# Side-chain changes in a nanobody against a mycobacterial DUF1272 protein

The binder covers a surface made mostly of loops on a DUF1272 domain-containing protein from Mycobacterium. The site spans a short cysteine- and proline-containing turn, a stretch near the N-terminus and the C-terminal tail. All structures and outcomes described here are computed, and none comes from an experiment.

Target sequence: MRPNCECCDVDLPPASTEPMICTYECTYCRRCIDGHLPGVCPNCGGNLCRRPIRPAVLLDRNPPSPQRIHAATPCPLR

Starting nanobody (VHH) sequence: QVQLVESGGGLVQPGGSLRLSCAASRSDVILAYMGWYRQAPGKERESVASHYRYGLIGYADSVKGRFTISRDNAKNTVYLQMNSLKPEDTAVYYCTTRELGRTSYSWGQGTQVTVSS

The two are predicted to dock like this:
């Protein structure tokens, strides 16, 4: 589980319903990816799905990755 | 880990053009994001342009309309066409990429671009 949108660097907490993910777990907020080709991952070309919610009781031992992935230039809403 | 090699830098007059290339050492890996950064002496490194594998192209405001990023996925190579160059474009230009499915970035050694009369 990744902590941020790869496009705009906004935080995506584990309980958020915003994140969209592909088969390689590239993670985007809905705003950024809705401005691209809907439902298509810009990295793998596959489909995007809503990120599953990790049950809160599992977070202490299974937190999100601390590794942030972000391209510094703005995503395609521009 | 993939190695990146930049080329195409040099000395050019204001208003001139240069084309930068960055080739990955391996063609057997799938690269996700590829991008260009630059760092001028005494300044922080800044993003210049980015190209996701399947579209999504971004530019810094300072280079929009003058620079064009493109990529050849079959060769794992990214290009930066730099037109209407200005003295403030003088910097070391670095390319960067991330292998699909990984979280770490690879960086090239940099290529010098100098714009002066």
């Amino acid at each position: 589980m990744r902590p941020n949108c790869e496009c705009c660097d906004v935080d995506l907490p584990p309980a958020s319903t915003e994140p969209m993910i592909c088969t390689y777990e590239c993670t985007y907020c809905r705003r950024c990816i809705d401005g691209h080709l809907p439902g298509v991952c810009p990295n793998c070309g596959g489909n995007l799905c809503r990120r599953p919610i990790r049950p809160a009781v599992l977070l202490d031992r299974n937190p999100p990755s601390p590794q942030r992935i972000h391209a510094a230039t703005p995503c395609p809403l521009r | 880990q993939v190695q990146l090699v930049e080329s195409g830098g040099g000395l050019v007059q204001p208003g001139g053009s240069l084309r930068l290339s960055c080739a990955a050492s391996r063609s057997d890996v799938i690269l996700a994001y590829m991008g260009w950064y630059r760092q001028a002496p005494g300044k922080e490194r800044e993003s210049v342009a980015s190209h996701y594998r399947y579209g999504l192209i971004g530019y810094a405001d300072s280079v929009k309309g003058r620079f064009t990023i493109s990529r050849d996925n079959a060769k794992n190579t990214v290009y930066l066409q730099m037109n209407s160059l200005k003295p403030e474009d003088t910097a070391v230009y670095y390319c960067t990429t991330r292998e699909l499915g990984r979280t770490s970035y690879s960086w090239g050694q940099g290529t010098q671009v100098t714009v002066s009369s």

Residues are numbered sequentially along each chain, not by an antibody scheme. In the starting design, the binder's CDR2 lies against target residues Pro42 to Gly45, CDR3 reaches from target Tyr24 to Ile69, and CDR1 and the framework meet the tail around target Ala71 to Thr73. Each variant is compared with the parent, the best design up to that point.

1. L56G with Y105F is predicted to be advantageous. In CDR2, Leu56 packs against target His36, Pro42 and Pro76, whereas glycine only grazes Pro76. In CDR3, Phe105 rests on target Ala71, replacing the tyrosine's contact with Ile69 and its hydrogen bond to the His70 backbone. Binder Tyr52 gains target Pro76 and loses a hydrogen bond to the Glu6 backbone. The interface may settle differently, but neither change can be credited alone. Both are carried forward.

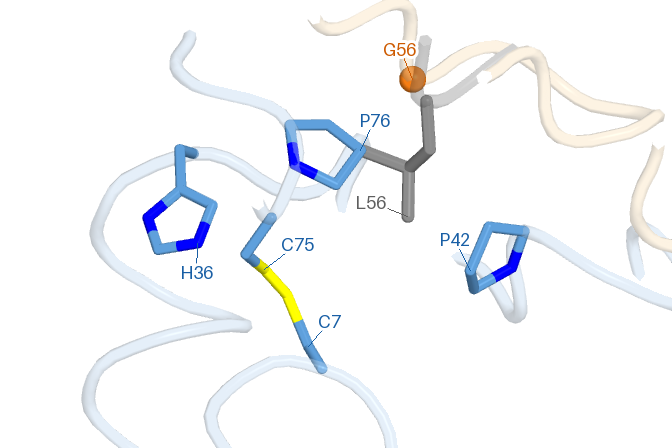
L56G near target His36, Pro42 and Pro76, with the old side chain in gray, the new one in orange and target residues in blue. Dashes in these pictures mark polar contacts in a single prediction; a bond that most other predictions lack is treated as absent in the text.

2. L100A comes out behind in the prediction. The CDR3 leucine packs against target Tyr24, Asn43 and Cys44, while alanine only brushes Asn43. Binder Arg53 and Thr103 also lose their hydrogen bonds to target Pro42 and Gln67, which suggests that the leucine helps seat the surrounding loops.

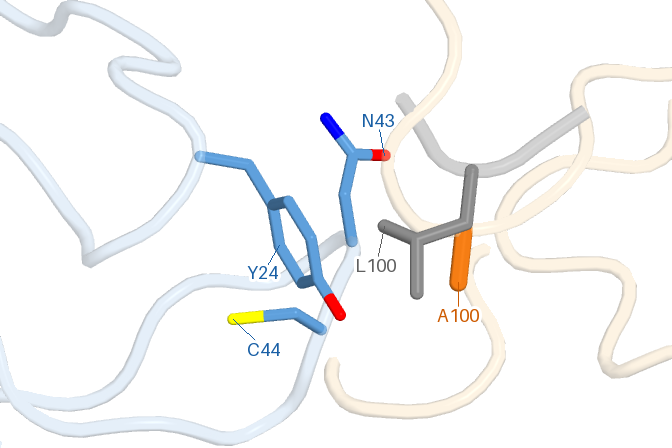
L100A beside target Tyr24, Asn43 and Cys44.

3. Y52N is predicted to be severely damaging. The parent's CDR2 tyrosine lies against target Pro42, Asn43 and Pro76, and with asparagine the model finds no reliable placement for the binder. A short polar amide is probably a poor substitute for an aromatic ring against proline surfaces.

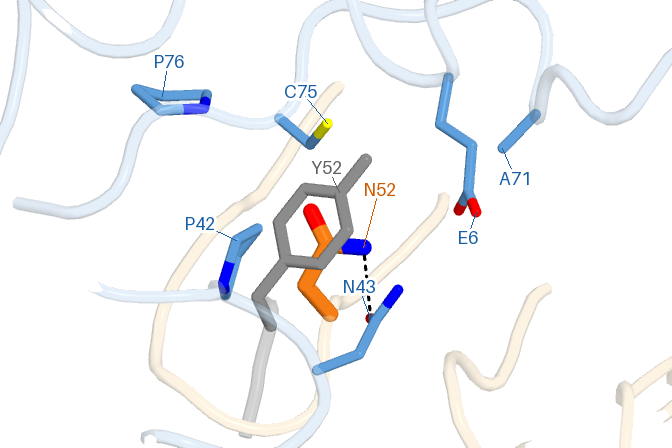
Y52N among target Pro42, Asn43 and Pro76.

4. Y54D is expected to hurt. Tyr54 in CDR2 covers the target turn from Pro42 to Gly45. Aspartate retains the main-chain hydrogen bond and packing with Pro42 and adds a hydrogen bond to target His36, but it leaves Asn43, Cys44 and Gly45. The new polar contact apparently does not repay the loss of the ring.

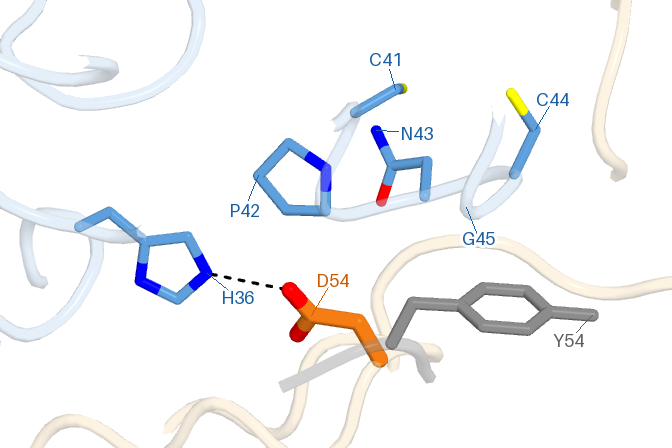
Y54D with target His36 and the turn from Cys41 to Gly45.

5. With F105L, the design falls behind in the prediction. Phe105 packs on target Ala71, but leucine makes no consistent contact, probably because it lacks the reach and flat face of the ring. New contacts from binder Ser50 to target Thr73 and from binder Tyr52 to target Cys75 do not compensate.

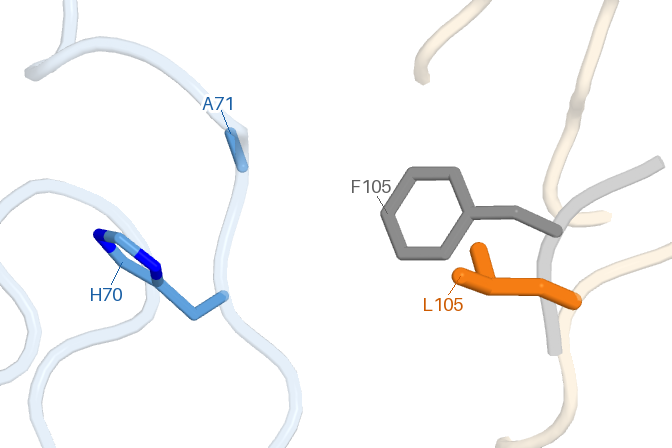
F105L beside target His70 and Ala71.

6. Y52G is predicted to be damaging. Without the ring, the packing on target Pro42, Asn43 and Pro76 dwindles to a faint touch on Pro42, although binder Tyr33 picks up packing on Asn43. The setback is smaller than with asparagine, so an empty site may cost less than an ill-suited polar group.

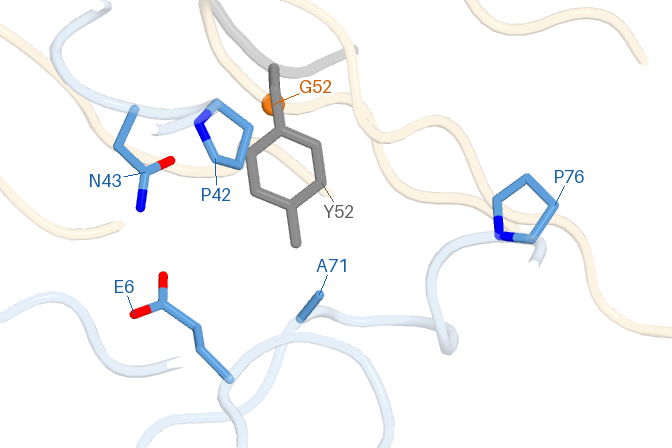
Y52G with target Pro42, Asn43 and Pro76.

7. Y52F comes out ahead in the prediction. Phenylalanine keeps the tyrosine's contacts with target Pro42, Asn43 and Pro76 and extends them to Cys7 and Leu77. The parent's hydroxyl makes no hydrogen bond to the target, and removing it plausibly lets the ring settle into this largely nonpolar pocket. The variant becomes the parent.

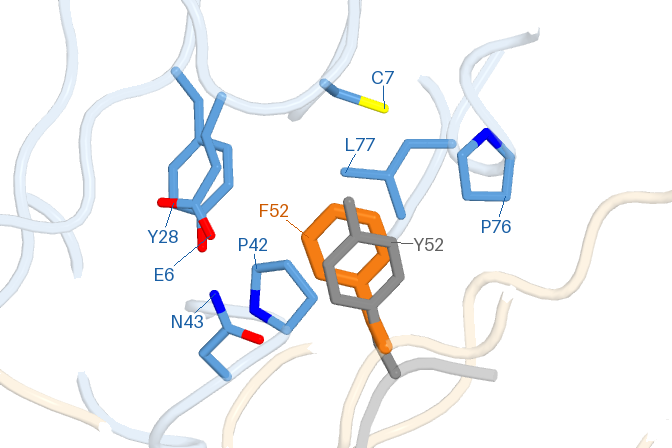
Y52F among target Cys7, Pro42, Asn43, Pro76 and Leu77.

8. F52L with L100E is expected to hurt greatly. The changes remove the ring from the target's Pro42 and Pro76 pocket and put a charge where binder Leu100 packs on target Tyr24 and Cys44. No dependable model of the complex results. Either change could be responsible.

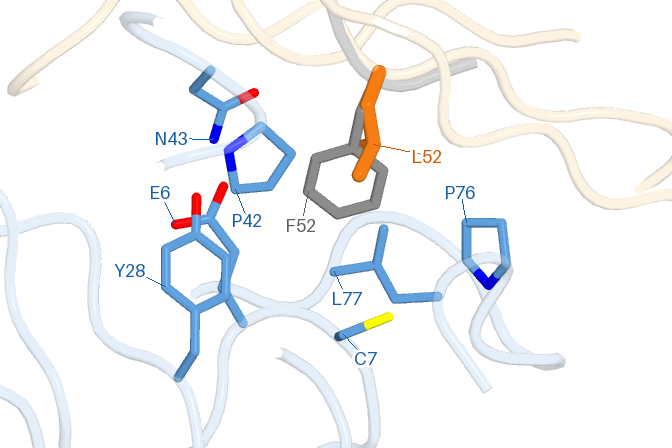
F52L, laid onto the parent's pose, with target Cys7, Pro42, Asn43, Pro76 and Leu77.

9. The prediction puts I57F behind. Ile57 in CDR2 only skims target Pro76, and phenylalanine finds no lasting contact. Elsewhere, binder Tyr33 and Arg53 lose interactions with target Asn43, and binder Phe52 loses target Cys7. The larger side chain may disturb the loop while offering nothing in return.

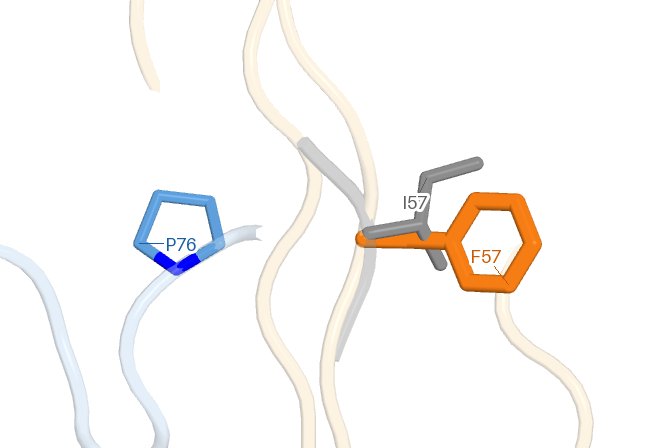
I57F near target Pro76.

10. Y33V with G58R comes out far behind in the prediction. In CDR1, valine keeps the main-chain hydrogen bond to target Asn43 and packing on Ala71, but loses the tyrosine's hydrogen bond to the Ala71 backbone and its contact with Ala72. In CDR2, arginine adds packing on target Thr73 and Pro74 where glycine was scarcely in contact. Binder Phe52 loses target Cys7. The cost cannot be divided between the changes.

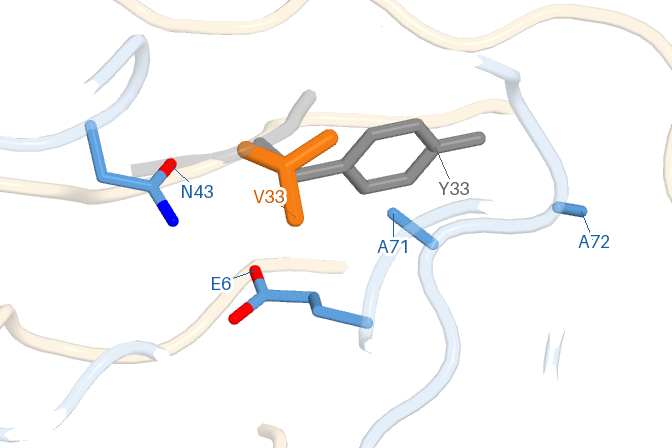
Y33V with target Asn43, Ala71 and Ala72.

11. Y33L with F52I is predicted to be damaging. Leu33 retains packing on target Ala71 but neither of the tyrosine's hydrogen bonds. Ile52 reaches target Pro42 and Pro76 but not Cys7, Asn43 or Leu77, and binder Arg53 loses its main-chain bond to Pro42. Together, the aliphatic side chains seem unable to stand in for the rings.

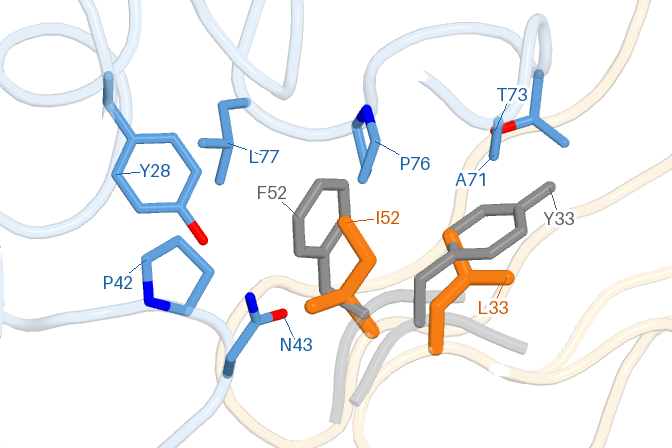
F52I and Y33L with target Pro42, Asn43, Ala71, Pro76 and Leu77.

12. A large setback is predicted for F52E. Of the pocket that phenylalanine fills, glutamate contacts only target Pro42. Beyond the lost packing, a carboxylate is likely to be costly to bury among nonpolar residues.

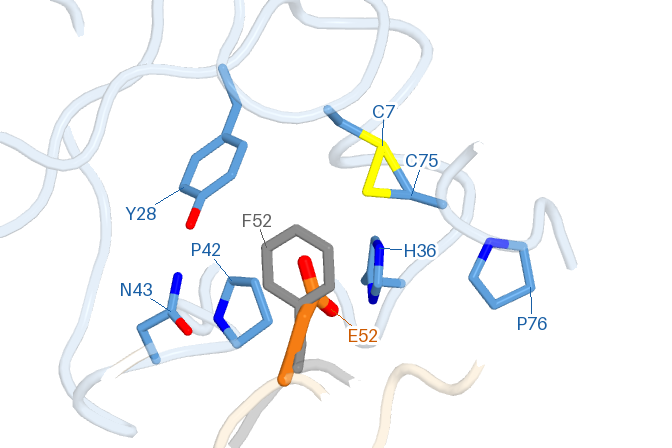
F52E with target Cys7, Pro42, Asn43 and Pro76.

13. Y59A with G101S is expected to help. Position 59 in CDR2 is only marginally in contact with target Pro74 before and after, and the same holds for position 101 in CDR3 and target Tyr24. The contacts do not explain the gain, and neither change is tested alone. Both enter the parent.

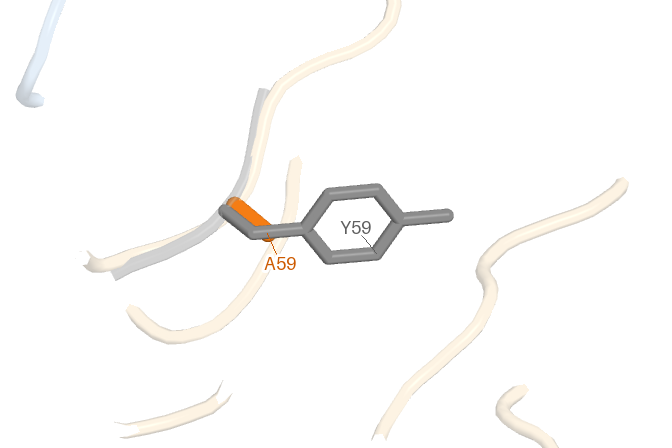
Y59A, with no target residue close enough to be drawn.

14. A32L with S50W is predicted to be highly damaging. Ala32 in CDR1 packs on target Asn43, and Ser50 in CDR2 sits just within reach of target Ala72, Pro74 and Pro76. With both enlarged, the binder cannot be placed with confidence. Crowding at one or both positions is a reasonable inference.

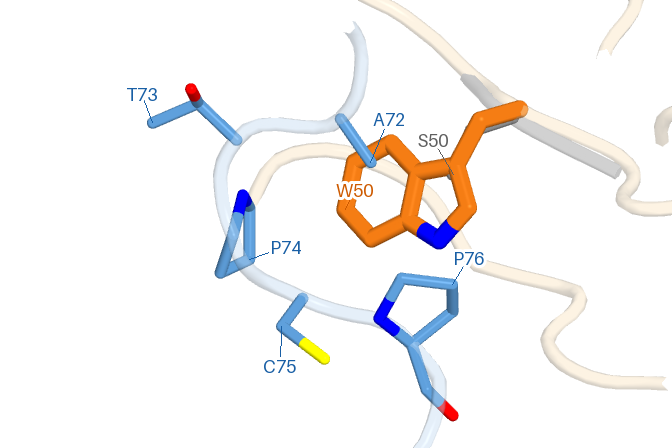
S50W, laid onto the parent's pose, against target Ala72 to Pro76.

15. F52W falls far behind in the prediction. Tryptophan keeps target Cys7, Pro42, Asn43 and Pro76, loses Leu77, and adds Glu6, Ala71 and Cys75. Binder Tyr37 also gains target Ala72. The broader contact does not account for the result, although the larger ring may fit the pocket poorly.

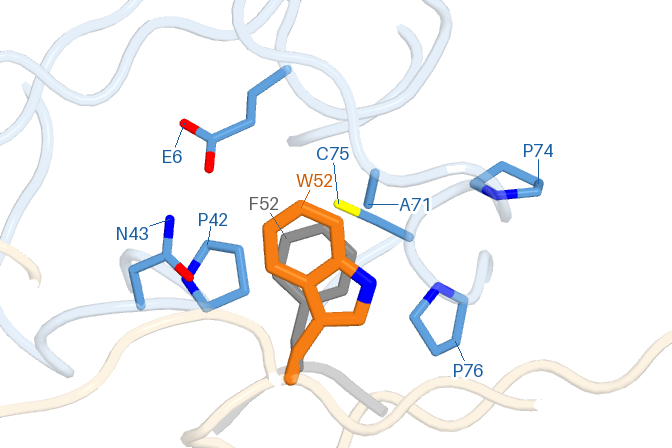
F52W among target Glu6, Pro42, Asn43, Ala71, Cys75 and Pro76.

16. F52Y with F105Y is expected to hurt substantially. Tyr52 keeps target Pro42 and Pro76 but loses Cys7, Asn43 and Leu77, while Tyr105 keeps target Ile69 but loses Ala71. Neither restored hydroxyl forms a hydrogen bond to the target. This agrees with variant 7 at position 52, but the share due to position 105 is unknown.

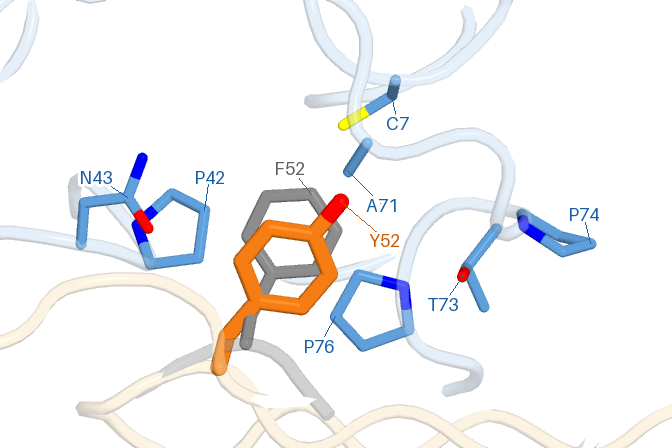
F52Y with target Cys7, Pro42, Asn43 and Pro76.

17. Y54P with I57E comes out well behind in the prediction, a large loss that leaves no trustworthy binding pose. Proline removes the ring covering target Pro42 to Gly45 and lacks the amide hydrogen that a main-chain bond to Pro42 could require. Glutamate adds a charge at a position that only skims target Pro76. The proline has the more obvious drawbacks, but it is not isolated.

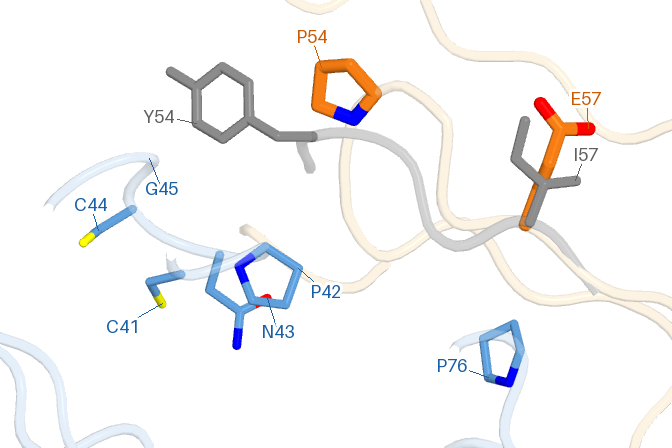
Y54P and I57E, laid onto the parent's pose, with target Cys41 to Gly45 and Pro76.

18. Y33H with A59L is predicted to be tolerated, finishing about level with the parent. His33 keeps the main-chain bond to target Asn43 and packing on Ala71, and it trades the Ala71 hydrogen bond and Ala72 contact for a hydrogen bond and packing with Glu6. Leu59 only grazes target Thr73. Binder Tyr37 and Ser47 take up target Ala72, while binder Phe52 loses target Pro76. Gains and losses appear to balance, and the parent is retained.

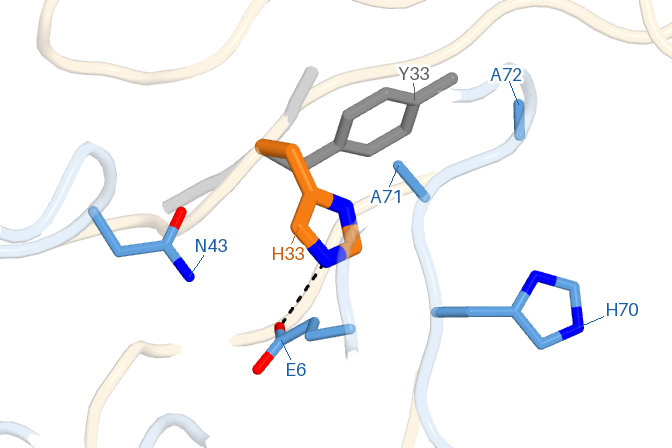
Y33H with target Glu6, Asn43, Ala71 and Ala72.

19. For L100F, the predicted damage is large. Phenylalanine contacts target Tyr24, Asn43 and Cys44 just as leucine does, so the contacts alone give no explanation. Taken with L100A, the result suggests a site that needs filling but is selective about size and shape.

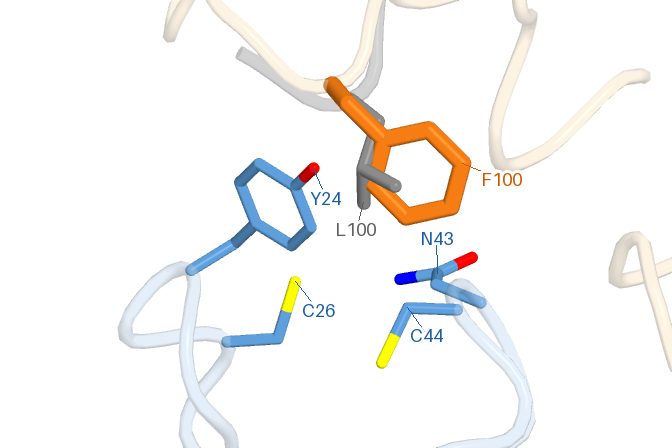
L100F with target Tyr24, Cys26, Asn43 and Cys44.

The best design is variant 13, which carries Y52F, L56G, Y59A, G101S and Y105F. It comes out far ahead of the starting design in the prediction, and its interface is modelled with moderate confidence.

Final sequence: QVQLVESGGGLVQPGGSLRLSCAASRSDVILAYMGWYRQAPGKERESVASHFRYGGIGAADSVKGRFTISRDNAKNTVYLQMNSLKPEDTAVYYCTTRELSRTSFSWGQGTQVTVSS

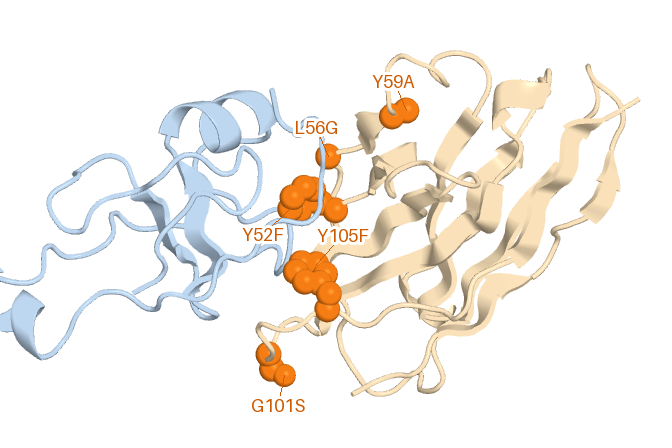
The final complex, with the target in pale blue, the binder in pale orange and side chains that differ from the start as orange spheres.

The predictions favor a binder that grips the target's Pro42 to Gly45 turn with closely fitted side chains. Binder position 52 does best as phenylalanine, set among target Cys7, Pro42, Asn43, Pro76 and Leu77. Binder Tyr54 covers the turn, and the main chains of Arg53 and Tyr54 bond to target Pro42. Position 100 favors a medium-sized aliphatic residue, leucine, against target Tyr24, Asn43 and Cys44.

Along the target's tail, the predictions favor phenylalanine at binder position 105, against Ile69 and Ala71, and a hydrogen-bonding ring at position 33, either tyrosine or possibly histidine. The final model also keeps a salt bridge from binder Arg98 to target Glu6 and a hydrogen bond from binder Thr103 to target Gln67, though no variant changes either residue.

The predictions argue against polar, charged, very small or oversized side chains at binder position 52, aspartate at 54, alanine or phenylalanine at 100, phenylalanine at 57, and enlarging 32 and 50 together. On this surface, good fit appears to matter more than added contact.